Biochemist: The target is the flagellar biosynthesis regulator FlaF from Hyphomicrobiales.

Target sequence: MIQVSYAEIESDSLVGSREREHQLLDQSIAMMDKALAEGPQSLAAVEAMHFTVRIWTHLLQDLAGTDNELPDDLRASLISIGIWILKEAESVRQGEGGSVEQIRDITMILRDGLQ

Starting nanobody sequence: EVQLVESGGGLVQPGRSLTLSCAASGFSLSKLTMGWYRQAPGKQRELVAAIFSSLIYYADSVKGRFTISRDNAKNSIYLQMNSLRPEDTALYYCAAFDAPANRFYWGQGTQVTVSS

Predicted structure:
Amino acid sequence: MIQVSYAEIESDSLVGSREREHQLLDQSIAMMDKALAEGPQSLAAVEAMHFTVRIWTHLLQDLAGTDNELPDDLRASLISIGIWILKEAESVRQGEGGSVEQIRDITMILRDGLQ
Amino acid sequence: EVQLVESGGGLVQPGRSLTLSCAASGFSLSKLTMGWYRQAPGKQRELVAAIFSSLIYYADSVKGRFTISRDNAKNSIYLQMNSLRPEDTALYYCAAFDAPANRFYWGQGTQVTVSS
Repeated sequence: MIQVSYAEIESDSLVGSREREHQLLDQSIAMMDKALAEGPQSLAAVEAMHFTVRIWTHLLQDLAGTDNELPDDLRASLISIGIWILKEAESVRQGEGGSVEQIRDITMILRDGLQ
Repeated sequence: EVQLVESGGGLVQPGRSLTLSCAASGFSLSKLTMGWYRQAPGKQRELVAAIFSSLIYYADSVKGRFTISRDNAKNSIYLQMNSLRPEDTALYYCAAFDAPANRFYWGQGTQVTVSS
């Protein structure tokens, strides 16, 4: 099993590792793949968007922290992407457009790049 | 006014190489997510390679064979495709994503055909 619990997400956020971030992004991708197979109004899509919003809320808090080790340009770009992901996921949840496929594609880029 | 123009496609034999280019006009690529998608007849479009800041993505099917690069001075991205296979045959699209503007830009596509 490659799923990560909410408790593990909260307990590990300040010590953050590339492995933990990769696991979280990989889980969100798997959930979004299931959502794409079942449709944007499916339970799978609800679960995928909830998880995606949860992990990005934590990632954005970490990116905003004064002790973040990432280069300034990359950090700013990731904050911009994270804000977009939160907005796009909410659009999907509200049935007001939004694209699970686009969120998934962007997440794949980040998962592989942040190893 | 914003355009992405692909070039470099063509017919090549298996095992050979090809370089795709994508030039942008009307905006700067330097802070955008840039990528190459491909779509074979009867198949879904798939993300092949992408570059975001210093981060690079490749689909598993092309890792070790394809290389994406960006030249900010020429406002262009490239896809070097080595060891081409018949299953790489597809229409290849350049794409750009501007997250703050919530805009995706797409080129017209350039055909790559790998055939003996």

Structural biologist: All structures and outcomes here are computed predictions, not measurements.

Biochemist: The nanobody's Phe97, in CDR3, rests against target Trp84 and Ile106. Is predicted binding worse or better with Phe97Tyr?

Structural biologist: Far worse. No reliable binding pose emerges. Tyrosine adds only a hydroxyl, so this hydrophobic spot may have no room or polar partner for it.

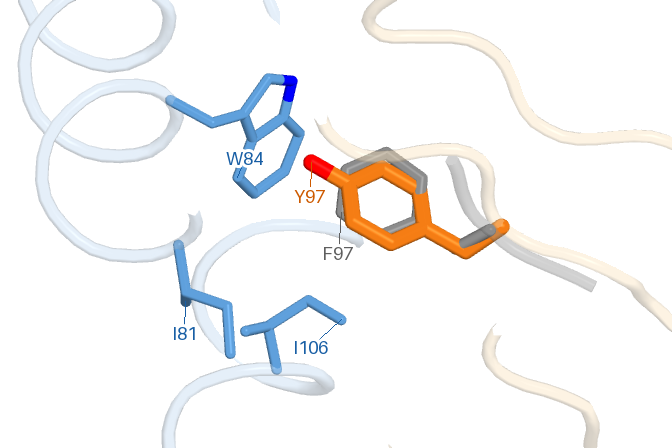
Phe97Tyr near target Ile81, Trp84 and Ile106, with the old side chain gray, the new one orange and target residues blue. Only one of the repeated predictions is pictured each time, with dashes for its possible hydrogen bonds; the description keeps to bonds found in a majority of the models.

Biochemist: At that same contact with target Trp84 and Ile106, is Phe97Arg expected to keep, gain or lose binding?

Structural biologist: Likely to lose a great deal. The nanobody cannot be placed with confidence, probably because burying a charge against those nonpolar side chains is costly.

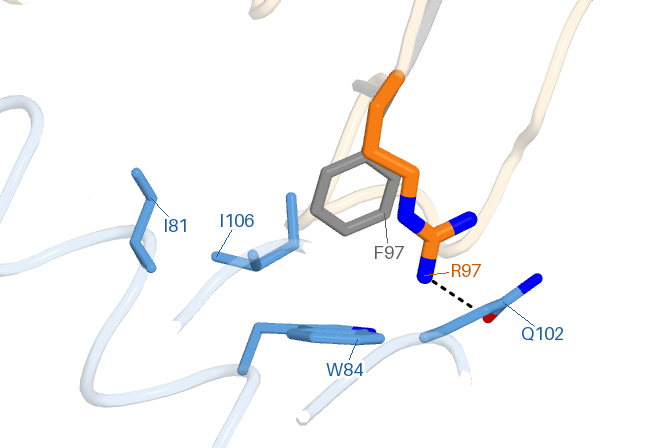
Phe97Arg with target Ile81, Trp84, Gln102 and Ile106.

Biochemist: Leu55, in CDR2, touches target Gly113. How would you describe the impact of Leu55Met on predicted binding?

Structural biologist: Positive, most likely, and this becomes the baseline, the design that subsequent edits build on. Met55 keeps target Gly113 and adds Leu110 and Leu114. Its longer, flexible chain seems to reach hydrophobic surface that branched leucine misses.

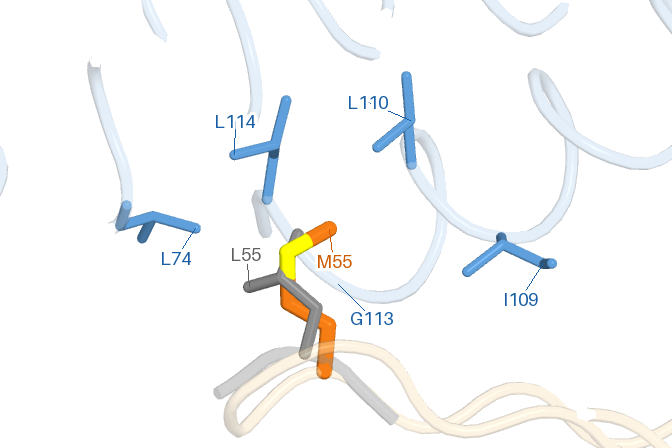
Leu55Met with target Leu110, Gly113 and Leu114.

Biochemist: Back at the nanobody's Phe97, against target Trp84 and Ile106, is modelled binding worse or better with Phe97Asp?

Structural biologist: Much worse, with no trustworthy pose. Aspartate presumably gives up the ring's packing while bringing a charge into greasy surroundings.

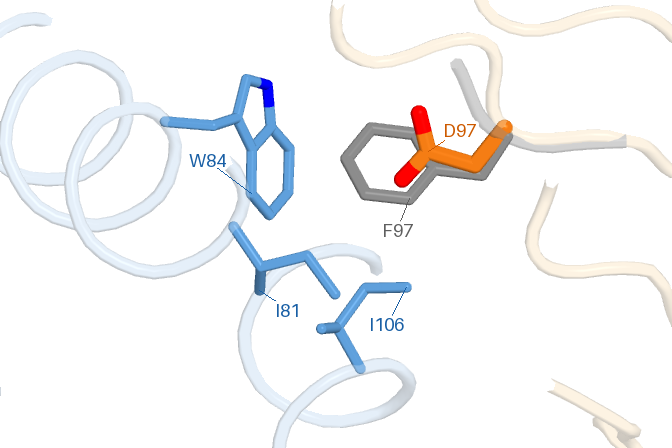
Phe97Asp laid onto the earlier design's pose, with target Ile81, Trp84 and Ile106.

Biochemist: Tyr57, in CDR2, lies against target Met108, Ile109 and Asp112. Should we expect Tyr57Trp to keep, gain or lose binding?

Structural biologist: Likely to lose binding. Trp57 keeps those neighbors and hydrogen-bonds to target Asp112, and binder Phe52 gains target Leu78, but binder Met55 loses target Leu110. The larger ring may shift CDR2, though the contacts don't clearly explain the loss.

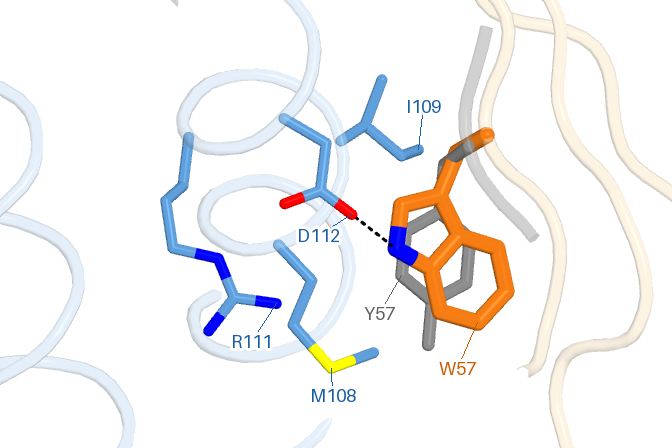
Tyr57Trp with target Met108, Ile109, Arg111 and Asp112.

Biochemist: Asn102, in CDR3, leans on target Trp84 and hydrogen-bonds to it. What is the predicted impact of Asn102Ser?

Structural biologist: Positive, most likely, so it joins Leu55Met in the baseline. Ser102 only grazes target Trp84, and binder Met55 loses target Leu110, so the contacts offer no obvious explanation. Perhaps a smaller residue lets the loop settle more comfortably beside the tryptophan.

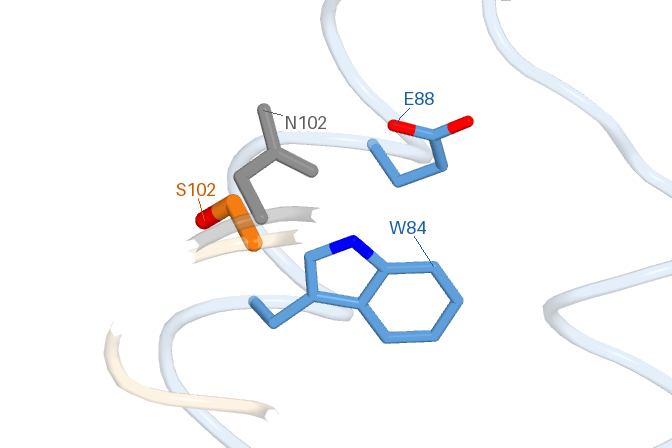
Asn102Ser with target Trp84 and Glu88.

Biochemist: With the nanobody's Ser102 just brushing target Trp84, is predicted binding worse or better with Ser102Thr?

Structural biologist: Worse, so serine stays. Thr102 makes fuller contact with target Trp84, as asparagine did. Both trail serine, which suggests that extra bulk here is unhelpful.

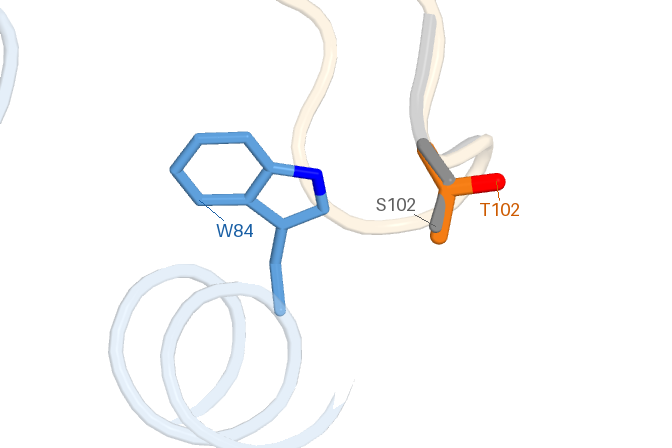
Ser102Thr beside target Trp84.

Biochemist: Phe104, in CDR3, contacts target Trp84, Gln102 and Ile106 in the baseline. Is Phe104Leu expected to keep, gain or lose binding?

Structural biologist: Likely to lose heavily. Leu104 retains only a glancing contact with target Gln102, and binder Phe52 loses target Leu74. Leucine is hydrophobic, but apparently lacks the ring's reach and flat shape.

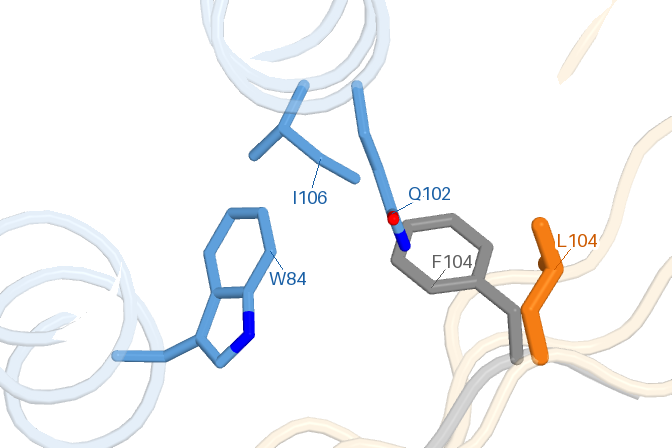
Phe104Leu with target Trp84, Gln102 and Ile106.

Biochemist: Phe104His puts a different ring where phenylalanine meets target Trp84, Gln102 and Ile106. How would you describe its modelled impact?

Structural biologist: Negative, most likely, though milder than with leucine. His104 holds only target Gln102, and binder Phe52 again loses target Leu74. A smaller, more polar ring probably replaces just part of the packing.

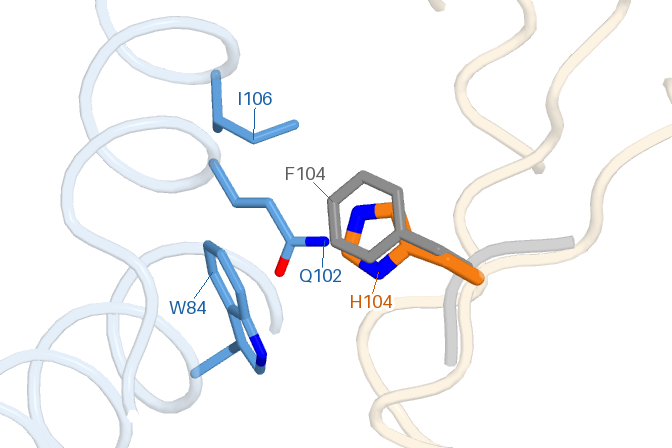
Phe104His with target Trp84, Gln102 and Ile106.

Biochemist: Is predicted binding worse or better with Phe104Glu, which offers an acid to those same three target residues?

Structural biologist: Worse. The nanobody adopts a different pose, in which Glu104 forms a salt bridge with target Lys87. That pairing seems insufficient to repay the lost aromatic contacts.

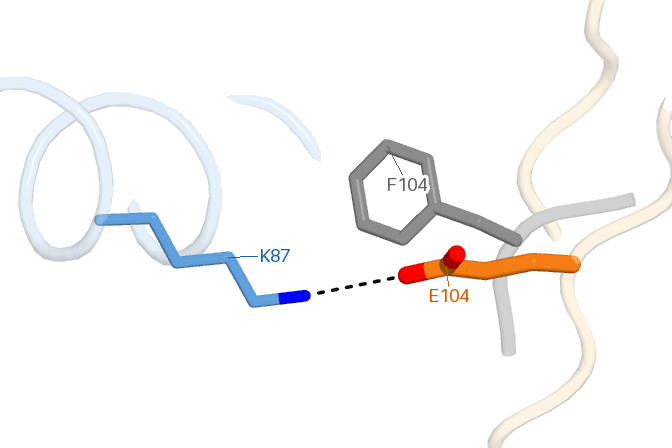
Phe104Glu with target Lys87, the old binder laid onto the new pose.

Biochemist: The baseline's Met55 now touches target Leu74, Gly113 and Leu114. Would you expect Met55Asp to keep, gain or lose binding?

Structural biologist: Likely to lose a lot. The prediction yields no dependable arrangement of the complex. A short, charged side chain is probably ill suited to this leucine-lined patch.

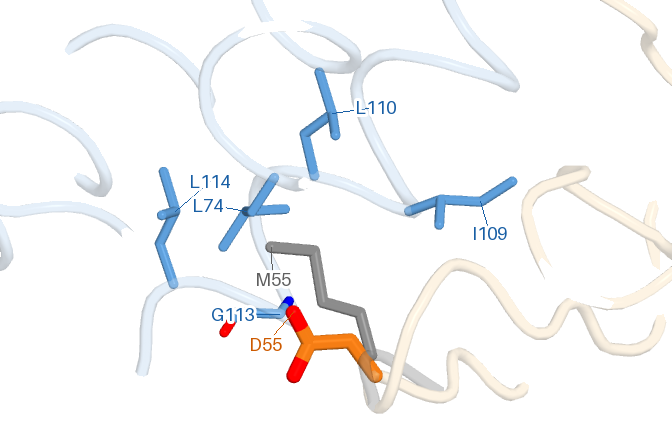
Met55Asp laid onto the earlier design's pose, near target Leu74, Gly113 and Leu114.

Biochemist: Ala99, in CDR3, sits against target Ser80 and Ile81. What impact is Ala99Ile predicted to have?

Structural biologist: Strongly negative, most likely. Ile99 keeps target Ser80 but loses Ile81. Binder Pro100 comes off target Ser80, while binder Ser102 presses onto target Trp84. The added bulk appears to displace the loop.

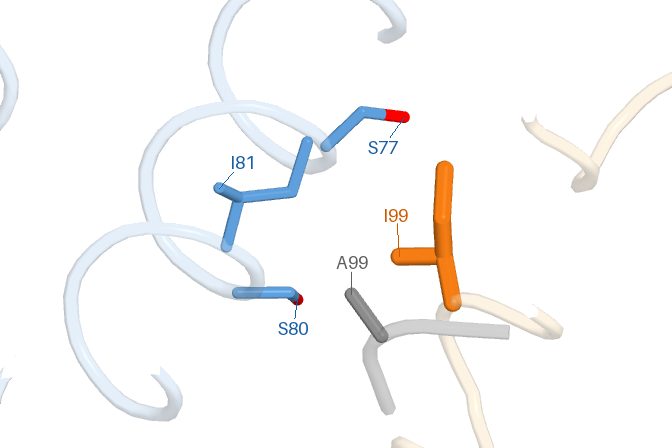
Ala99Ile with target Ser77, Ser80 and Ile81.

Biochemist: Ala99Val adds less bulk at that contact with target Ser80 and Ile81. Is modelled binding worse or better than the baseline's?

Structural biologist: Far worse, and the pose is uncertain. Valine and isoleucine both branch next to the backbone, and this position seems too tight for that.

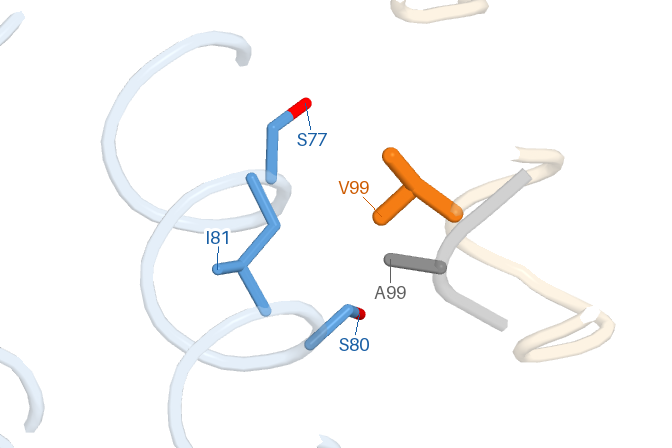
Ala99Val with target Ser77, Ser80 and Ile81.

Biochemist: Returning to the nanobody's Phe104, against target Trp84, Gln102 and Ile106, is Phe104Ile expected to keep, gain or lose binding?

Structural biologist: Likely to lose by a wide margin. Ile104 contacts only target Gln102, and the binder's framework Tyr37 loses its packing against target Asp105. Each replacement tried here forfeits target Trp84 and Ile106, suggesting that phenylalanine's value lies in spanning them.

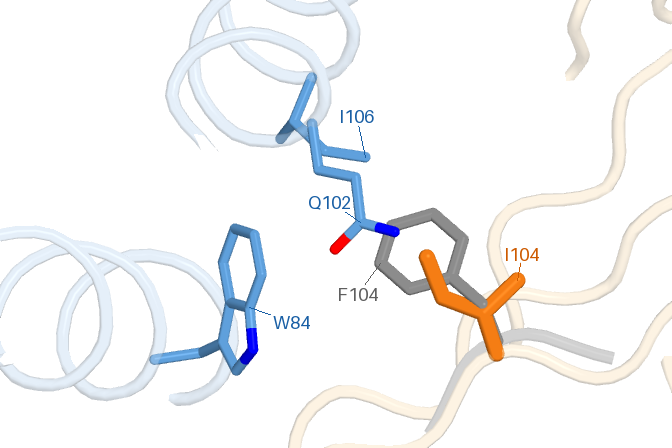
Phe104Ile with target Trp84, Gln102 and Ile106.

Biochemist: Ser53, in CDR2, has no consistent contact with the target. How would you describe the predicted impact of Ser53Phe?

Structural biologist: Positive, most likely, and it enters the baseline alongside Leu55Met/Asn102Ser. Phe53 lies against target Asp73, Leu74 and Ser77. The ring probably extends the interface over helical surface beyond serine's reach.

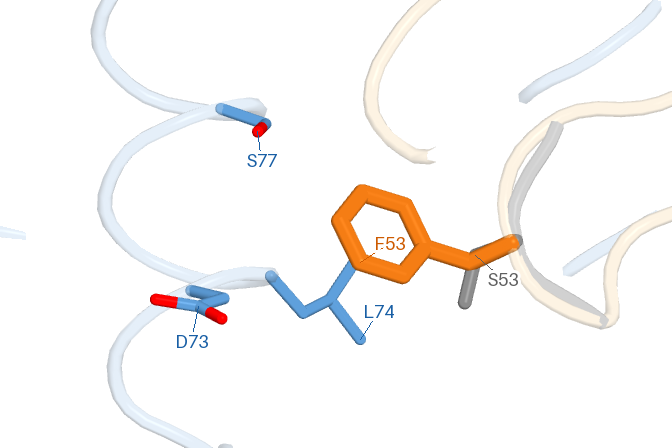
Ser53Phe with target Asp73, Leu74 and Ser77.

Biochemist: Ala50, in CDR2, meets target Ile109. Is computed binding worse or better with Ala50Val?

Structural biologist: Much worse. Val50 still touches target Ile109, which gains binder Phe52 as a neighbor but loses the framework's Leu47. The extra methyl groups may act as a wedge in an already close fit.

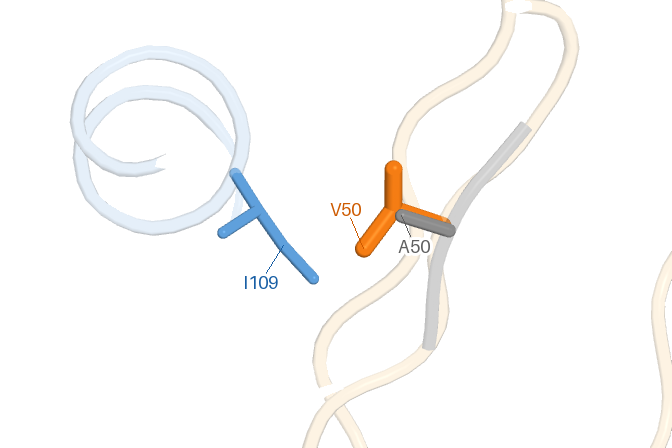
Ala50Val beside target Ile109.

Biochemist: Phe52, in CDR2, contacts target Leu74, Ser77, Leu78, Ile81 and Leu110. Is Phe52Leu expected to keep, gain or lose binding?

Structural biologist: Likely to keep it, and the baseline retains phenylalanine. Leu52 only skims target Ser77, Ile81 and Leu110. The contacts don't explain why so much lost packing costs so little.

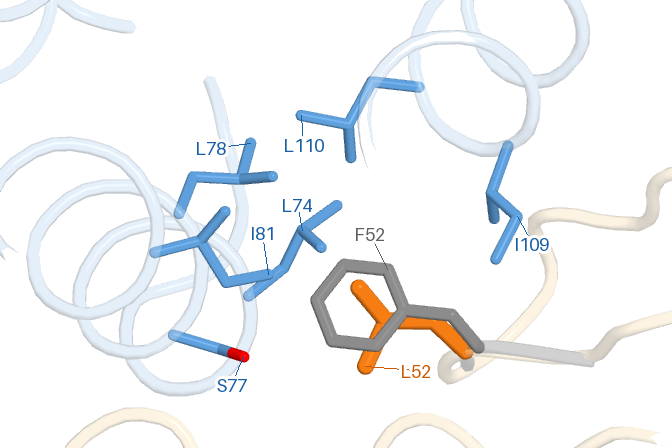
Phe52Leu with target Leu74, Ser77, Leu78, Ile81 and Leu110.

Biochemist: Ile56, in CDR2, makes marginal contact with target Asp112. What is the predicted impact of Ile56Leu?

Structural biologist: Negligible, most likely, so this trial leaves the baseline unchanged. Leu56 touches target Asp112 just as lightly, and a similar side chain at the periphery presumably alters little.

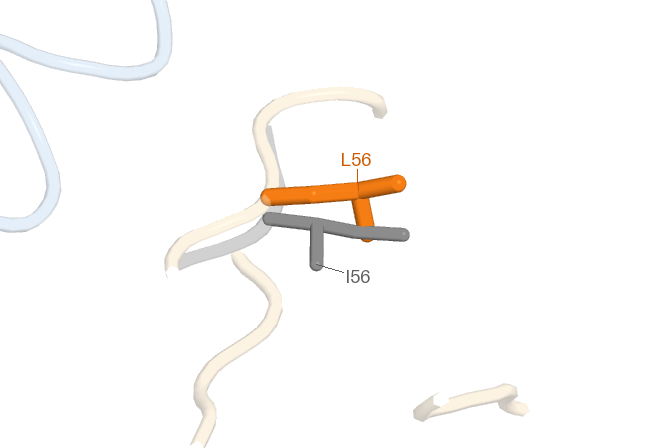
Ile56Leu, with no target residue close enough to be drawn.

Biochemist: Which design comes out best overall?

Structural biologist: The one carrying Ser53Phe/Leu55Met/Asn102Ser, which is predicted to bind far better than the start and has a confidently modelled interface.

Its sequence: EVQLVESGGGLVQPGRSLTLSCAASGFSLSKLTMGWYRQAPGKQRELVAAIFFSMIYYADSVKGRFTISRDNAKNSIYLQMNSLRPEDTALYYCAAFDAPASRFYWGQGTQVTVSS

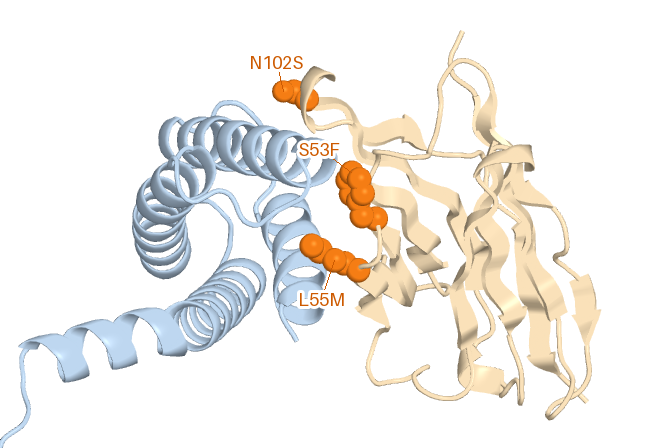
The whole final complex, with the target pale blue, the binder pale orange and the side chains that differ from the start as orange spheres.

Biochemist: What does this target want from a binder?

Structural biologist: The predictions favor a closely fitted, largely hydrophobic surface against its helices. In CDR3, they favor phenylalanine at both 97 and 104, against target Trp84 and Ile106. In CDR2, they favor an aromatic ring at 53, beside target Asp73, Leu74 and Ser77, and flexible methionine at 55, near target Gly113. Binder position 57 does better with tyrosine than tryptophan over target Met108 and Ile109, while binder positions 52 and 56 tolerate leucine.

Polar contacts complete the modelled interface, although no trial edits them. Binder Lys31 and Arg45 form salt bridges with target Asp73 and Glu101, respectively, and binder Tyr37 hydrogen-bonds to target Asp105.

Elsewhere on the nanobody, the predictions favor small residues: alanine at 50 and 99, facing target Ile109 and Ile81, and serine at 102, beside target Trp84. They argue against branched bulk at those three binder positions, against charge at 55, 97 or 104, and against even an added hydroxyl on the ring at 97.